# Side-chain swaps in a nanobody against thioredoxin

The target was thioredoxin from Enterobacterales.

Target sequence: MSELKKYDENNFCEIERYSGVSVVRLYADWCAPCRQSDVFFREFARQLPEDIRTGVVNVILAPTLTWKYDIASIPVTLFFRQGQLVKRAYGPKSISELSRDLMGAKDQQAYH

Starting nanobody, numbered sequentially along the chain: QVQLVESGGGLVQAGGSLRLSCAASGRTFSILSVGWFRQAPGKEREIVGAIFWANDSTYYADSVRGRVTISRDYAQNTVYLQMNSLKPEDTAVYYCAALVILDGVYPGFVRLKTYWGQGTQVTVSS

The predicted pose of the binder on its target:
């Protein structure tokens, strides 16, 4: 089982410069709902094609990202398209909910 | 609630030094990190650096790296921004900000909020 990539202030530009779709979960180690939902995000990410970037951000170690994206709560899953934030999914999410959100992010014109 | 009050701004000649203070009060036990930001006229607010409450590790933006130091006084709940080798480009209003855990019963998530100080002016003359 491969470990999810960890992003912080030093490497988050890789997400912001990526022309495809990226899915990033924000968490903290002491956050019980984050720990309880971690397995669902890991399983969701494992099944994604190679051209979708996935990763995690520990908000305690990356305060600038928390401020830049105005994060109101954790856990939250952020969906990026062409380096732009297109969706925030607050709270624990099932694999089916994350998959639905991803499909919307991939096709913004047909998203709704 | 967290309240932040900045002080220590003023006029300084280029090459000089200045130390800003950010005094925190209220529910300071809920602070996760404190950051320093600045906003020059006609520009967007930008981060200068931050200190992480749990372990005192620090982050500095590239534009100030090597010229600033952030430190903390636990007894006074005060965060300092020491600025050295100041340049006219450092002229701005400087703000401190606290990233805070909000209290409450929230099944499935933990809420975060940022509280801002009122700002203190730093002017660096050539």
């Amino acid at each position: 089982m491969s470990e999810l990539k960890k992003y912080d202030e030093n490497n988050f530009c890789e997400i912001e410069r990526y022309s495809g779709v990226s899915v990033v979960r924000l968490y903290a180690d002491w956050c019980a709902p984050c720990r309880q939902s971690d397995v669902f995000f890991r399983e969701f990410a494992r099944q994604l094609p190679e051209d979708i970037r996935t990763g995690v951000v520990n908000v305690i170690l990356a305060p600038t990202l928390t401020w830049k994206y105005d994060i109101a709560s954790i856990p939250v899953t952020l969906f990026f398209r062409q380096g732009q934030l297109v969706k925030r999914a607050y709270g624990p999410k099932s694999i089916s909910e994350l998959s639905r959100d991803l499909m919307g992010a991939k096709d913004q014109q047909a998203y709704h | 609630q967290v309240q932040l009050v900045e002080s220590g701004g003023g006029l300084v000649q280029a090459g000089g030094s200045l130390r800003l203070s950010c005094a925190a009060s209220g529910r300071t036990f809920s602070i996760l990190s404190v950051g320093w930001f600045r906003q020059a006229p006609g520009k967007e607010r930008e981060i200068v650096g931050a200190i992480f409450w749990a372990n005192d590790s620090t982050y500095y933006a590239d534009s100030v790296r090597g010229r600033v130091t952030i430190s903390r006084d636990y007894a006074q709940n005060t965060v300092y921004l020491q600025m050295n080798s100041l340049k006219p480009e450092d002229t701005a209003v400087y703000y401190c900000a606290a990233l805070v855990i909000l209290d409450g019963v929230y099944p499935g998530f933990v809420r975060l909020k940022t509280y801002w100080g009122q700002g203190t002016q730093v002017t660096v003359s050539s």

Nothing here was measured: every structure and every effect on binding is a computed prediction.

## 1. Leu99Tyr

Once Leu99Tyr was introduced in CDR3, the nanobody was predicted to bind more weakly than the starting design, which remained the reference. Leucine had rested against the target's helical Thr66 and Trp67. Tyrosine kept both and reached target Val59, while binder Leu112 picked up target Ile74. However, binder Ala50 lost target Trp67 and binder Val110 lost target Pro33, suggesting that the larger ring disturbed the surrounding fit.

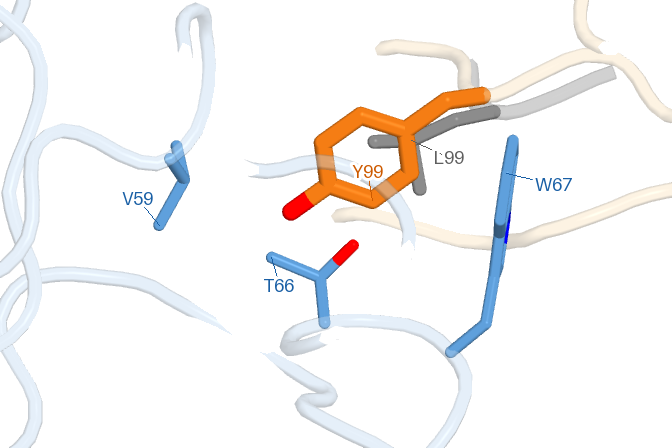
Leu99Tyr, with the old side chain in gray, the new one in orange, and target Val59, Thr66 and Trp67 in blue. Dashes in these pictures mark polar contacts in a single prediction; a bond that most other predictions lack is treated as absent in the text.

## 2. Arg111Ser

With Arg111Ser in CDR3, the complex was expected to form about as readily as before. Arginine had only grazed target Ala72 and Ser73, and serine did likewise, although binder Ala50 slipped off target Trp67. The long, positively charged side chain apparently contributed little. The swap was not kept.

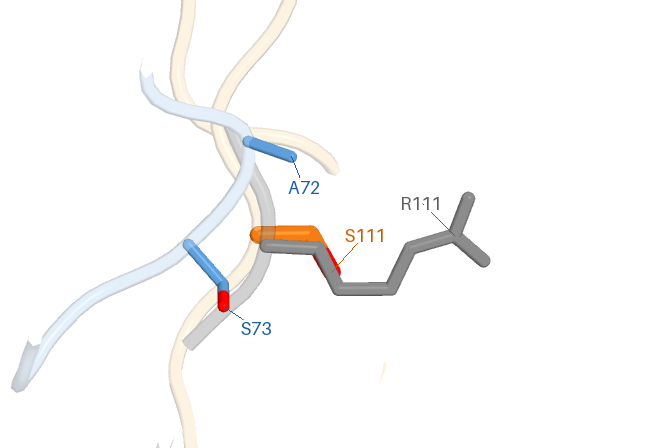
Arg111Ser beside target Ala72 and Ser73.

## 3. Ala54Val

When Ala54Val was made in CDR2, predicted binding was better. Alanine had made no lasting contact with the target, whereas valine reached target Ile60. Its extra methyl groups probably helped cover that hydrophobic side chain, extending the interface with little added flexibility. This variant became the reference.

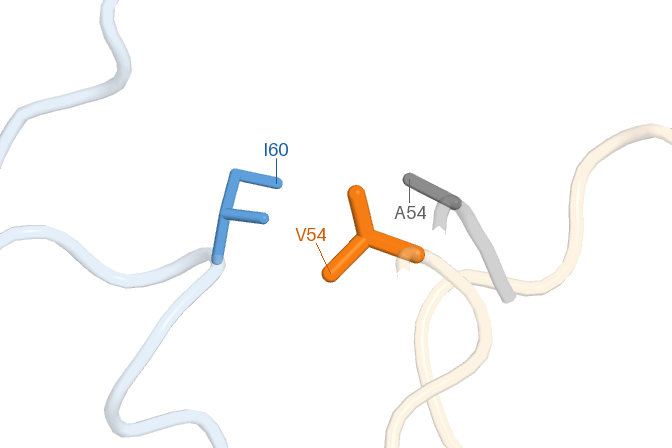
Ala54Val beside target Ile60.

## 4. Leu32Met

Modeling suggested that, upon Leu32Met in CDR1, the binder lost affinity for the target. Methionine preserved leucine's contact with target Ile60 and stretched to target Trp30 as well. Holding a flexible chain in place may have cost more than the extra reach returned. The reference kept its leucine.

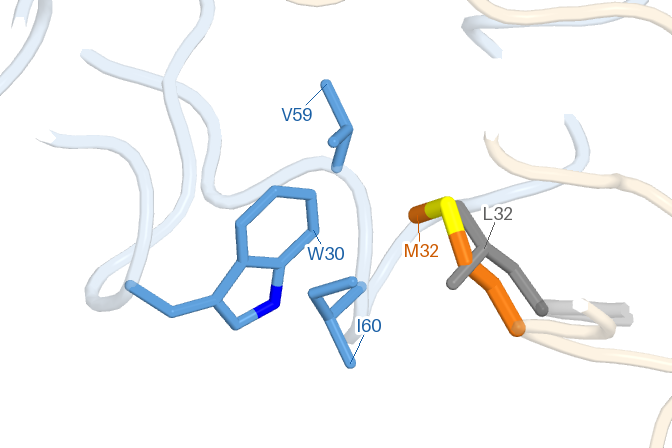
Leu32Met with target Trp30, Val59 and Ile60.

## 5. Leu112Tyr

A quick look at Leu112Tyr in CDR3: it seemed to hurt predicted binding badly, and was dropped. Leu112 had engaged the target through a hydrogen bond between its backbone and that of target Ala72. Tyrosine retained the bond and added contacts with target Thr66, Ser73 and Ile74, while binder Ala50 lost target Trp67. The bulky ring may have wedged into a space that suited leucine, straining the fit despite touching more of the target.

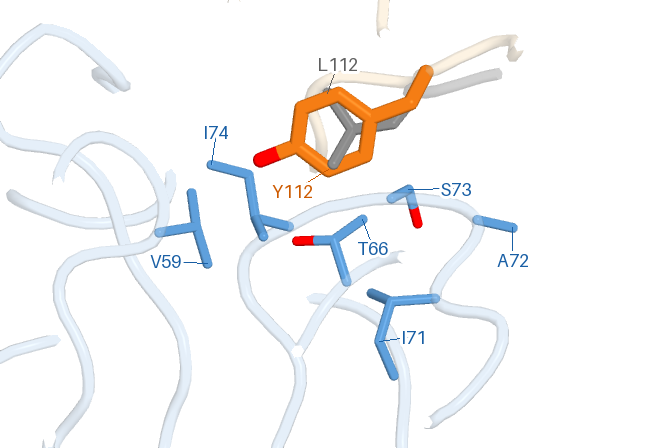
Leu112Tyr among target residues including Thr66, Ala72, Ser73 and Ile74.

## 6. Phe52Leu

Once Phe52Leu was introduced in CDR2, the modeled binder became neither appreciably tighter nor weaker. Leucine lay against target Leu61 and Pro63, just as phenylalanine had. This nonpolar patch apparently had no particular need for an aromatic ring. The reference was unchanged.

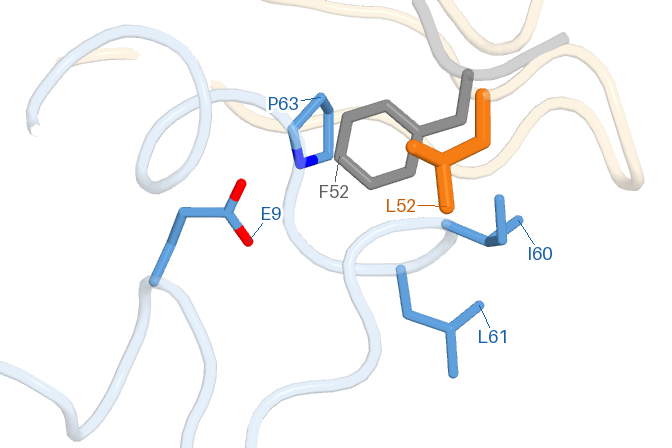
Phe52Leu with target Glu9, Ile60, Leu61 and Pro63.

## 7. Thr114Ile

After Thr114Ile in CDR3, the complex was predicted to form far less readily. Threonine had both leaned on target Trp67 and hydrogen-bonded to it. Isoleucine, similarly branched but without a hydroxyl, kept the contact and lost the bond. That pointed to the polar interaction as an important anchor, though extra bulk may also have mattered. Threonine stayed.

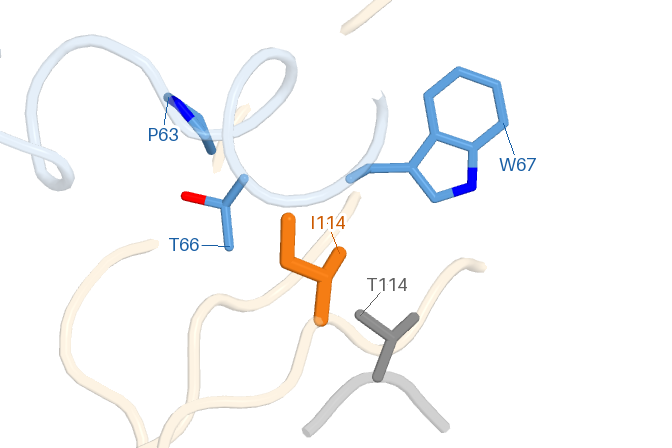
Thr114Ile with target Pro63, Thr66 and Trp67.

## 8. Leu32Val

With Leu32Val made in CDR1, binding was expected to be poorer, and the swap was set aside. Valine still met target Ile60, but binder Ile47 lost target Trp67 and binder Tyr59 lost target Thr64. One reading is that the shorter side chain changed how the nanobody sat, loosening contacts farther along the target's helical patch.

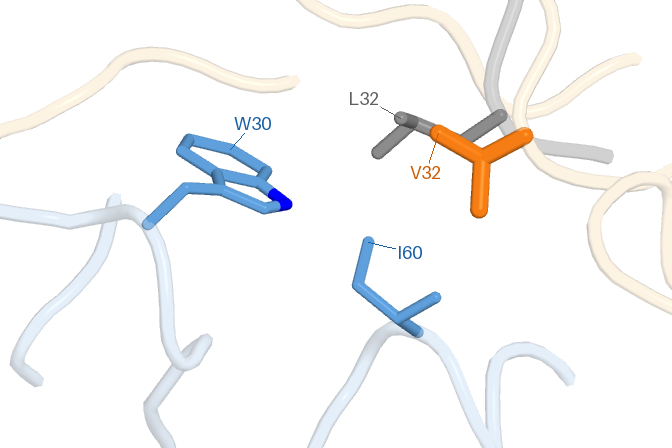
Leu32Val beside target Trp30 and Ile60.

## 9. Phe52Ile

Modeling suggested that, upon Phe52Ile in CDR2, the binder gained affinity for the target. Isoleucine touched the same target residues as phenylalanine, Leu61 and Pro63, so the contacts alone did not explain the gain. Since leucine had been neutral here, isoleucine's branching nearer the backbone may have given a snugger fit. The new reference carried Phe52Ile/Ala54Val.

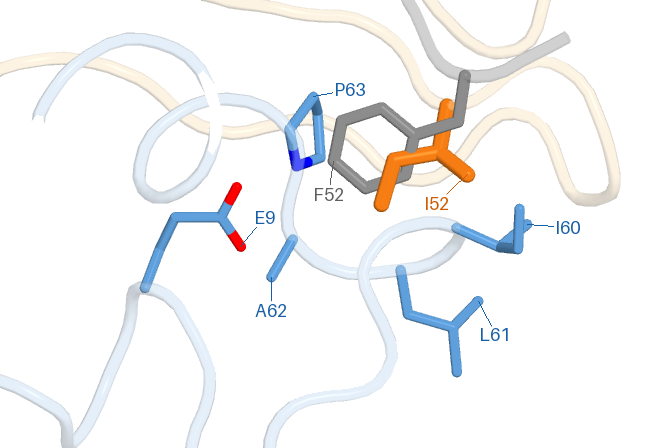
Phe52Ile with target residues including Ile60, Leu61 and Pro63.

## 10. Phe109Gly

On a quick pass, Phe109Gly in CDR3 seemed neutral for predicted binding. Phenylalanine had rested on target Ser73, whereas glycine merely brushed target Pro33, Ile74 and Pro75. Removing the whole side chain made little difference, so the ring probably gained little from its small, polar partner. The swap was not carried forward.

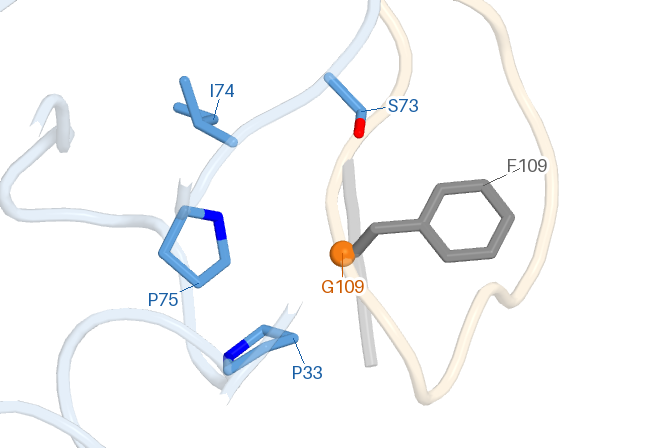
Phe109Gly with target Pro33, Ser73, Ile74 and Pro75.

## 11. Thr114Tyr

Once Thr114Tyr was introduced in CDR3, the nanobody became a far weaker binder in the prediction. Tyrosine stayed against target Trp67 but did not reproduce threonine's hydrogen bond. Binder Ile52 gained target Ile60, while binder Ile47 lost target Trp67 and binder Leu99 lost target Pro63. A hydroxyl at the far end of a ring was presumably too distant to replace one near the backbone. The reference held.

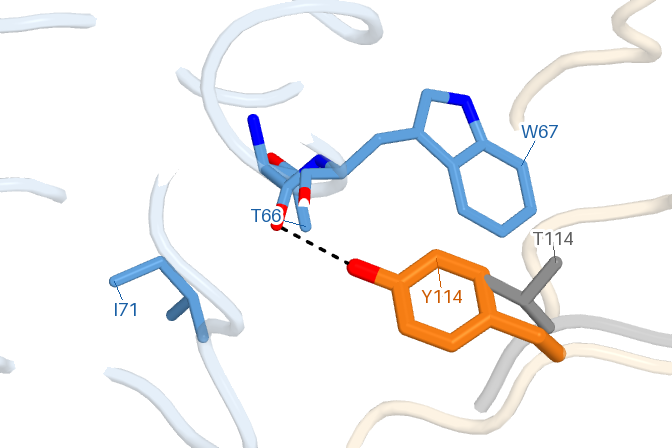
Thr114Tyr with target Thr66, Trp67 and Ile71.

## 12. Phe109Ala

When the binder underwent Phe109Ala in CDR3, its complex was predicted to form about as readily as the reference's. The ring's contact with target Ser73 gave way to glancing approaches to target Pro33, Ser73 and Ile74. Like glycine, alanine suggested that this side chain was dispensable, and it too was not adopted.

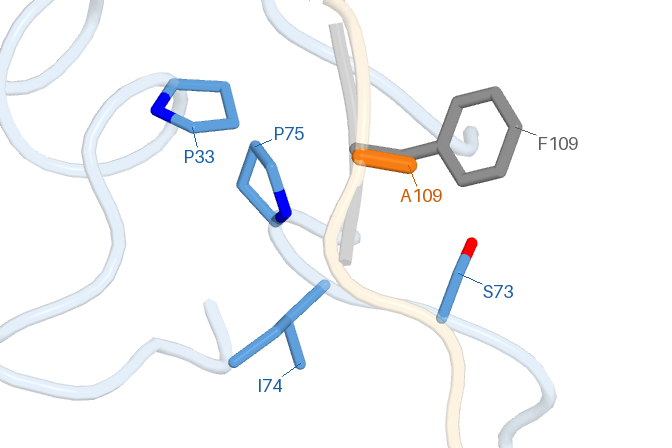
Phe109Ala with target Pro33, Ser73, Ile74 and Pro75.

## 13. Gly108Ile

When Gly108Ile was made in CDR3, computed binding was poorer. Glycine had skimmed target Pro33, Ile74, Pro75, Gly91 and Pro92, whereas isoleucine settled against Pro92. Glycine allows close approaches and backbone shapes that a branched residue resists, and the loop may have depended on that freedom. Glycine was retained.

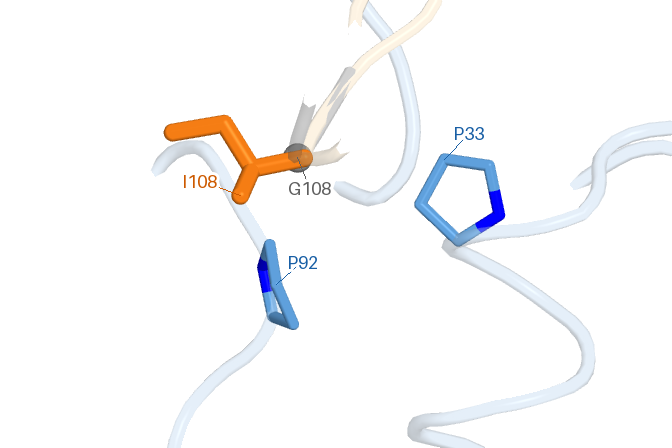
Gly108Ile with target Pro33 and Pro92.

## 14. Ser33Arg

Modeling suggested that Ser33Arg in CDR1 cost the binder affinity, so serine stayed. Serine had simply sat against target Pro63. Arginine kept that contact and formed hydrogen bonds to target Thr66 and to the backbone of target Val59 and Pro63.

The neighbors shifted too. Binder Leu32 gained target Trp30, and binder Ile47 and Ala50 gained target Pro63, but Ile47 lost target Trp67 and binder Ile52 lost target Leu61 and Pro63. The new hydrogen bonds probably could not repay the disrupted hydrophobic packing and the cost of drawing a charge out of water.

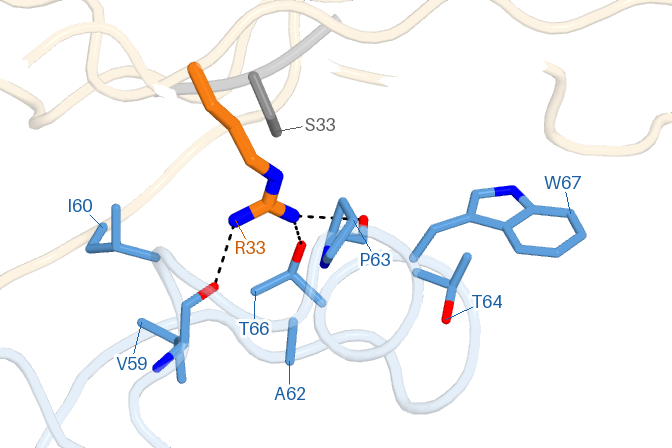
Ser33Arg among target residues including Val59, Pro63, Thr66 and Trp67.

## 15. Leu99Phe

A quick look at Leu99Phe in CDR3: it seemed to hurt modeled binding. In the reference, leucine spanned target Pro63, Thr66 and Trp67. Phenylalanine held only Thr66, although binder Leu32 gained target Trp30. Together with the tyrosine variant, this suggested that a flat, rigid ring fitted the helical surface less well than leucine, which was kept.

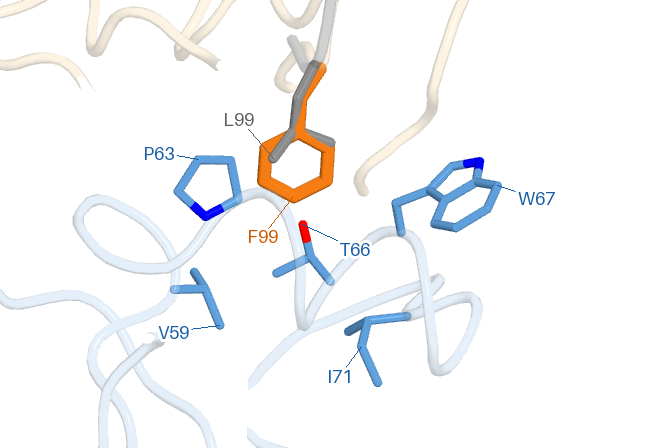
Leu99Phe among target residues including Pro63, Thr66 and Trp67.

## 16. Phe109Trp

Once Phe109Trp was introduced in CDR3, the nanobody was predicted to be a weaker binder. Tryptophan maintained the contact with target Ser73 and extended to target Tyr90 and Gly91, so no lost contact accounted for the decline. A position that tolerated losing its ring may still have lacked comfortable room for a larger one. The swap was discarded.

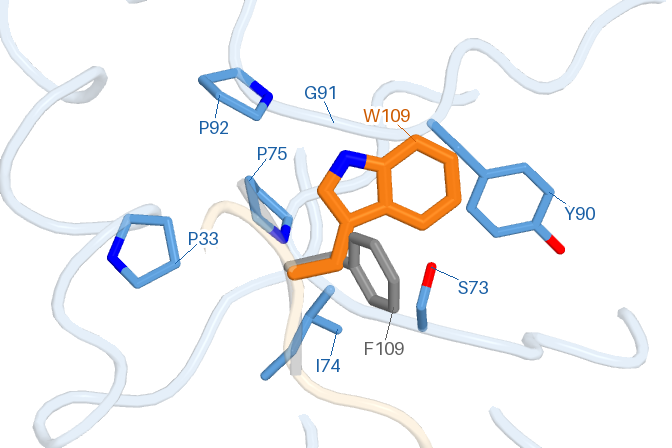
Phe109Trp with target residues including Ser73, Tyr90 and Gly91.

## 17. Val110Leu

With Val110Leu in CDR3, the complex was expected to form less readily. Valine had nestled against target Trp30, Cys31 and Ile74, with a main-chain hydrogen bond to the backbone of Ile74. Leucine preserved the bond and the Trp30 and Cys31 contacts but no longer packed against Ile74. Valine's compact shape seemed the better match, and it stayed.

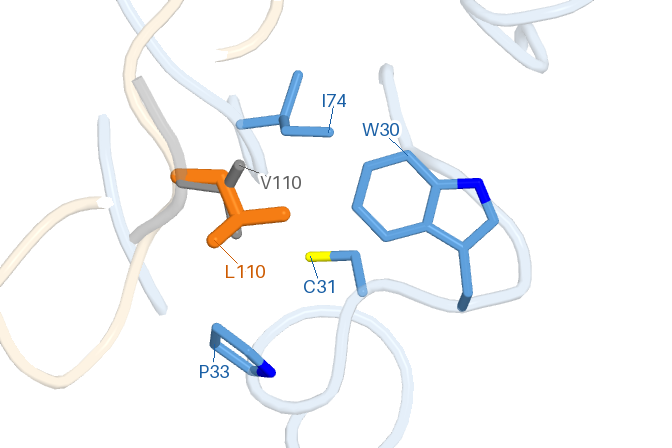
Val110Leu with target Trp30, Cys31, Pro33 and Ile74.

## 18. Val110Asn

When Val110Asn was made at the same CDR3 position, predicted binding was poorer. Asparagine kept valine's contacts with target Trp30, Cys31 and Ile74, along with the backbone hydrogen bond. Binder Phe109 even gained target Tyr90 and Gly91, and binder Leu112 gained target Thr66. The likely difficulty was chemical: a polar amide gave up water to sit among largely nonpolar neighbors. The reference was unchanged.

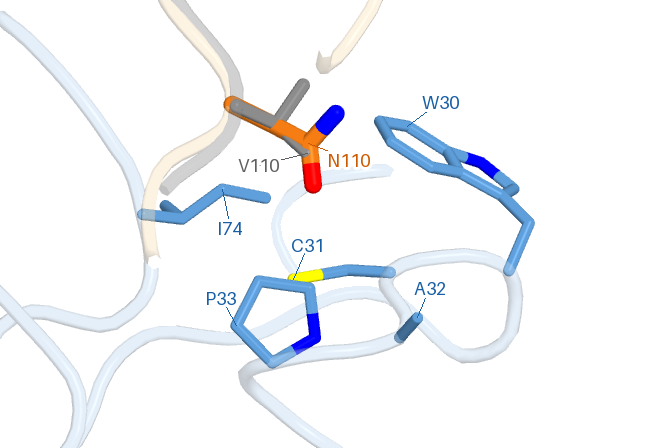
Val110Asn among target residues including Trp30, Cys31 and Ile74.

## 19. Leu32Phe

Modeling suggested that, upon Leu32Phe in CDR1, the binder gained affinity for the target. Phenylalanine lay against target Ile60 as leucine had, and binder Tyr59 lost target Glu9, so no new partner explained the improvement. A broad, rigid ring may have covered Ile60 better than leucine, flexible methionine or short valine. This variant became the reference.

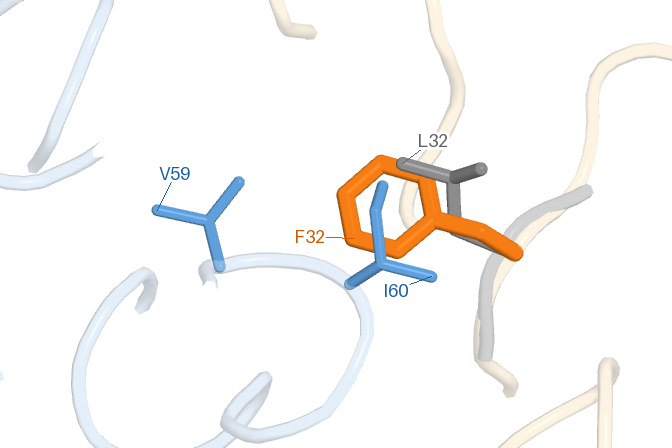
Leu32Phe beside target Val59 and Ile60.

## The resulting design

The best design carried Leu32Phe/Phe52Ile/Ala54Val. It was predicted to bind far better than the starting nanobody, and its interface was modeled with confidence.

Final sequence: QVQLVESGGGLVQAGGSLRLSCAASGRTFSIFSVGWFRQAPGKEREIVGAIIWVNDSTYYADSVRGRVTISRDYAQNTVYLQMNSLKPEDTAVYYCAALVILDGVYPGFVRLKTYWGQGTQVTVSS

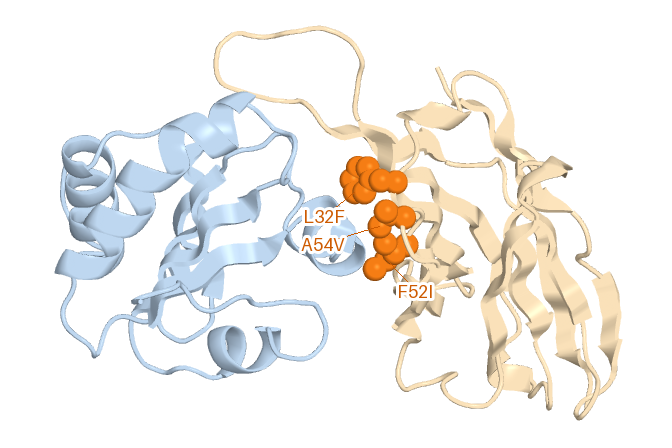
The whole final complex, with the target in pale blue, the binder in pale orange, and the side chains changed by Leu32Phe/Phe52Ile/Ala54Val as orange spheres.

## What this target wants from a binder

The predictions favored well-shaped hydrophobic side chains around target Ile60, Leu61 and Pro63. On the binder, that meant phenylalanine at 32, isoleucine at 52 and valine at 54. Val54 reached target Ile60 when introduced but was not among the final model's steady contacts, so its role there was less certain.

Along the target's helical stretch from Pro63 to Trp67, the predictions favored keeping a small serine at binder position 33, an aliphatic leucine at 99 and, especially, threonine at 114 with its hydrogen bond to target Trp67. Binder Phe37 and Ile47 in the framework and Tyr59 in CDR2 also lined this surface, though they were never varied.

Against the target's loops, binder Val110 and Leu112 made backbone hydrogen bonds to target Ile74 and Ala72, respectively, while the untested binder Ile101 met target Trp30. The preferred residues here were compact, nonpolar valine at 110, leucine at 112 and glycine at 108. Binder positions 109 and 111 accepted smaller residues with little predicted change.

The swaps to avoid, by these predictions, were aromatic rings at 99, tyrosine at 112, arginine at 33, added bulk at 108 or 109, a longer or polar residue at 110, methionine or valine at 32, and replacements that sacrificed the hydrogen bond at 114. Reaching more target residues often failed to help, and the models tended to favor refining the hydrophobic fit while leaving existing hydrogen bonds intact.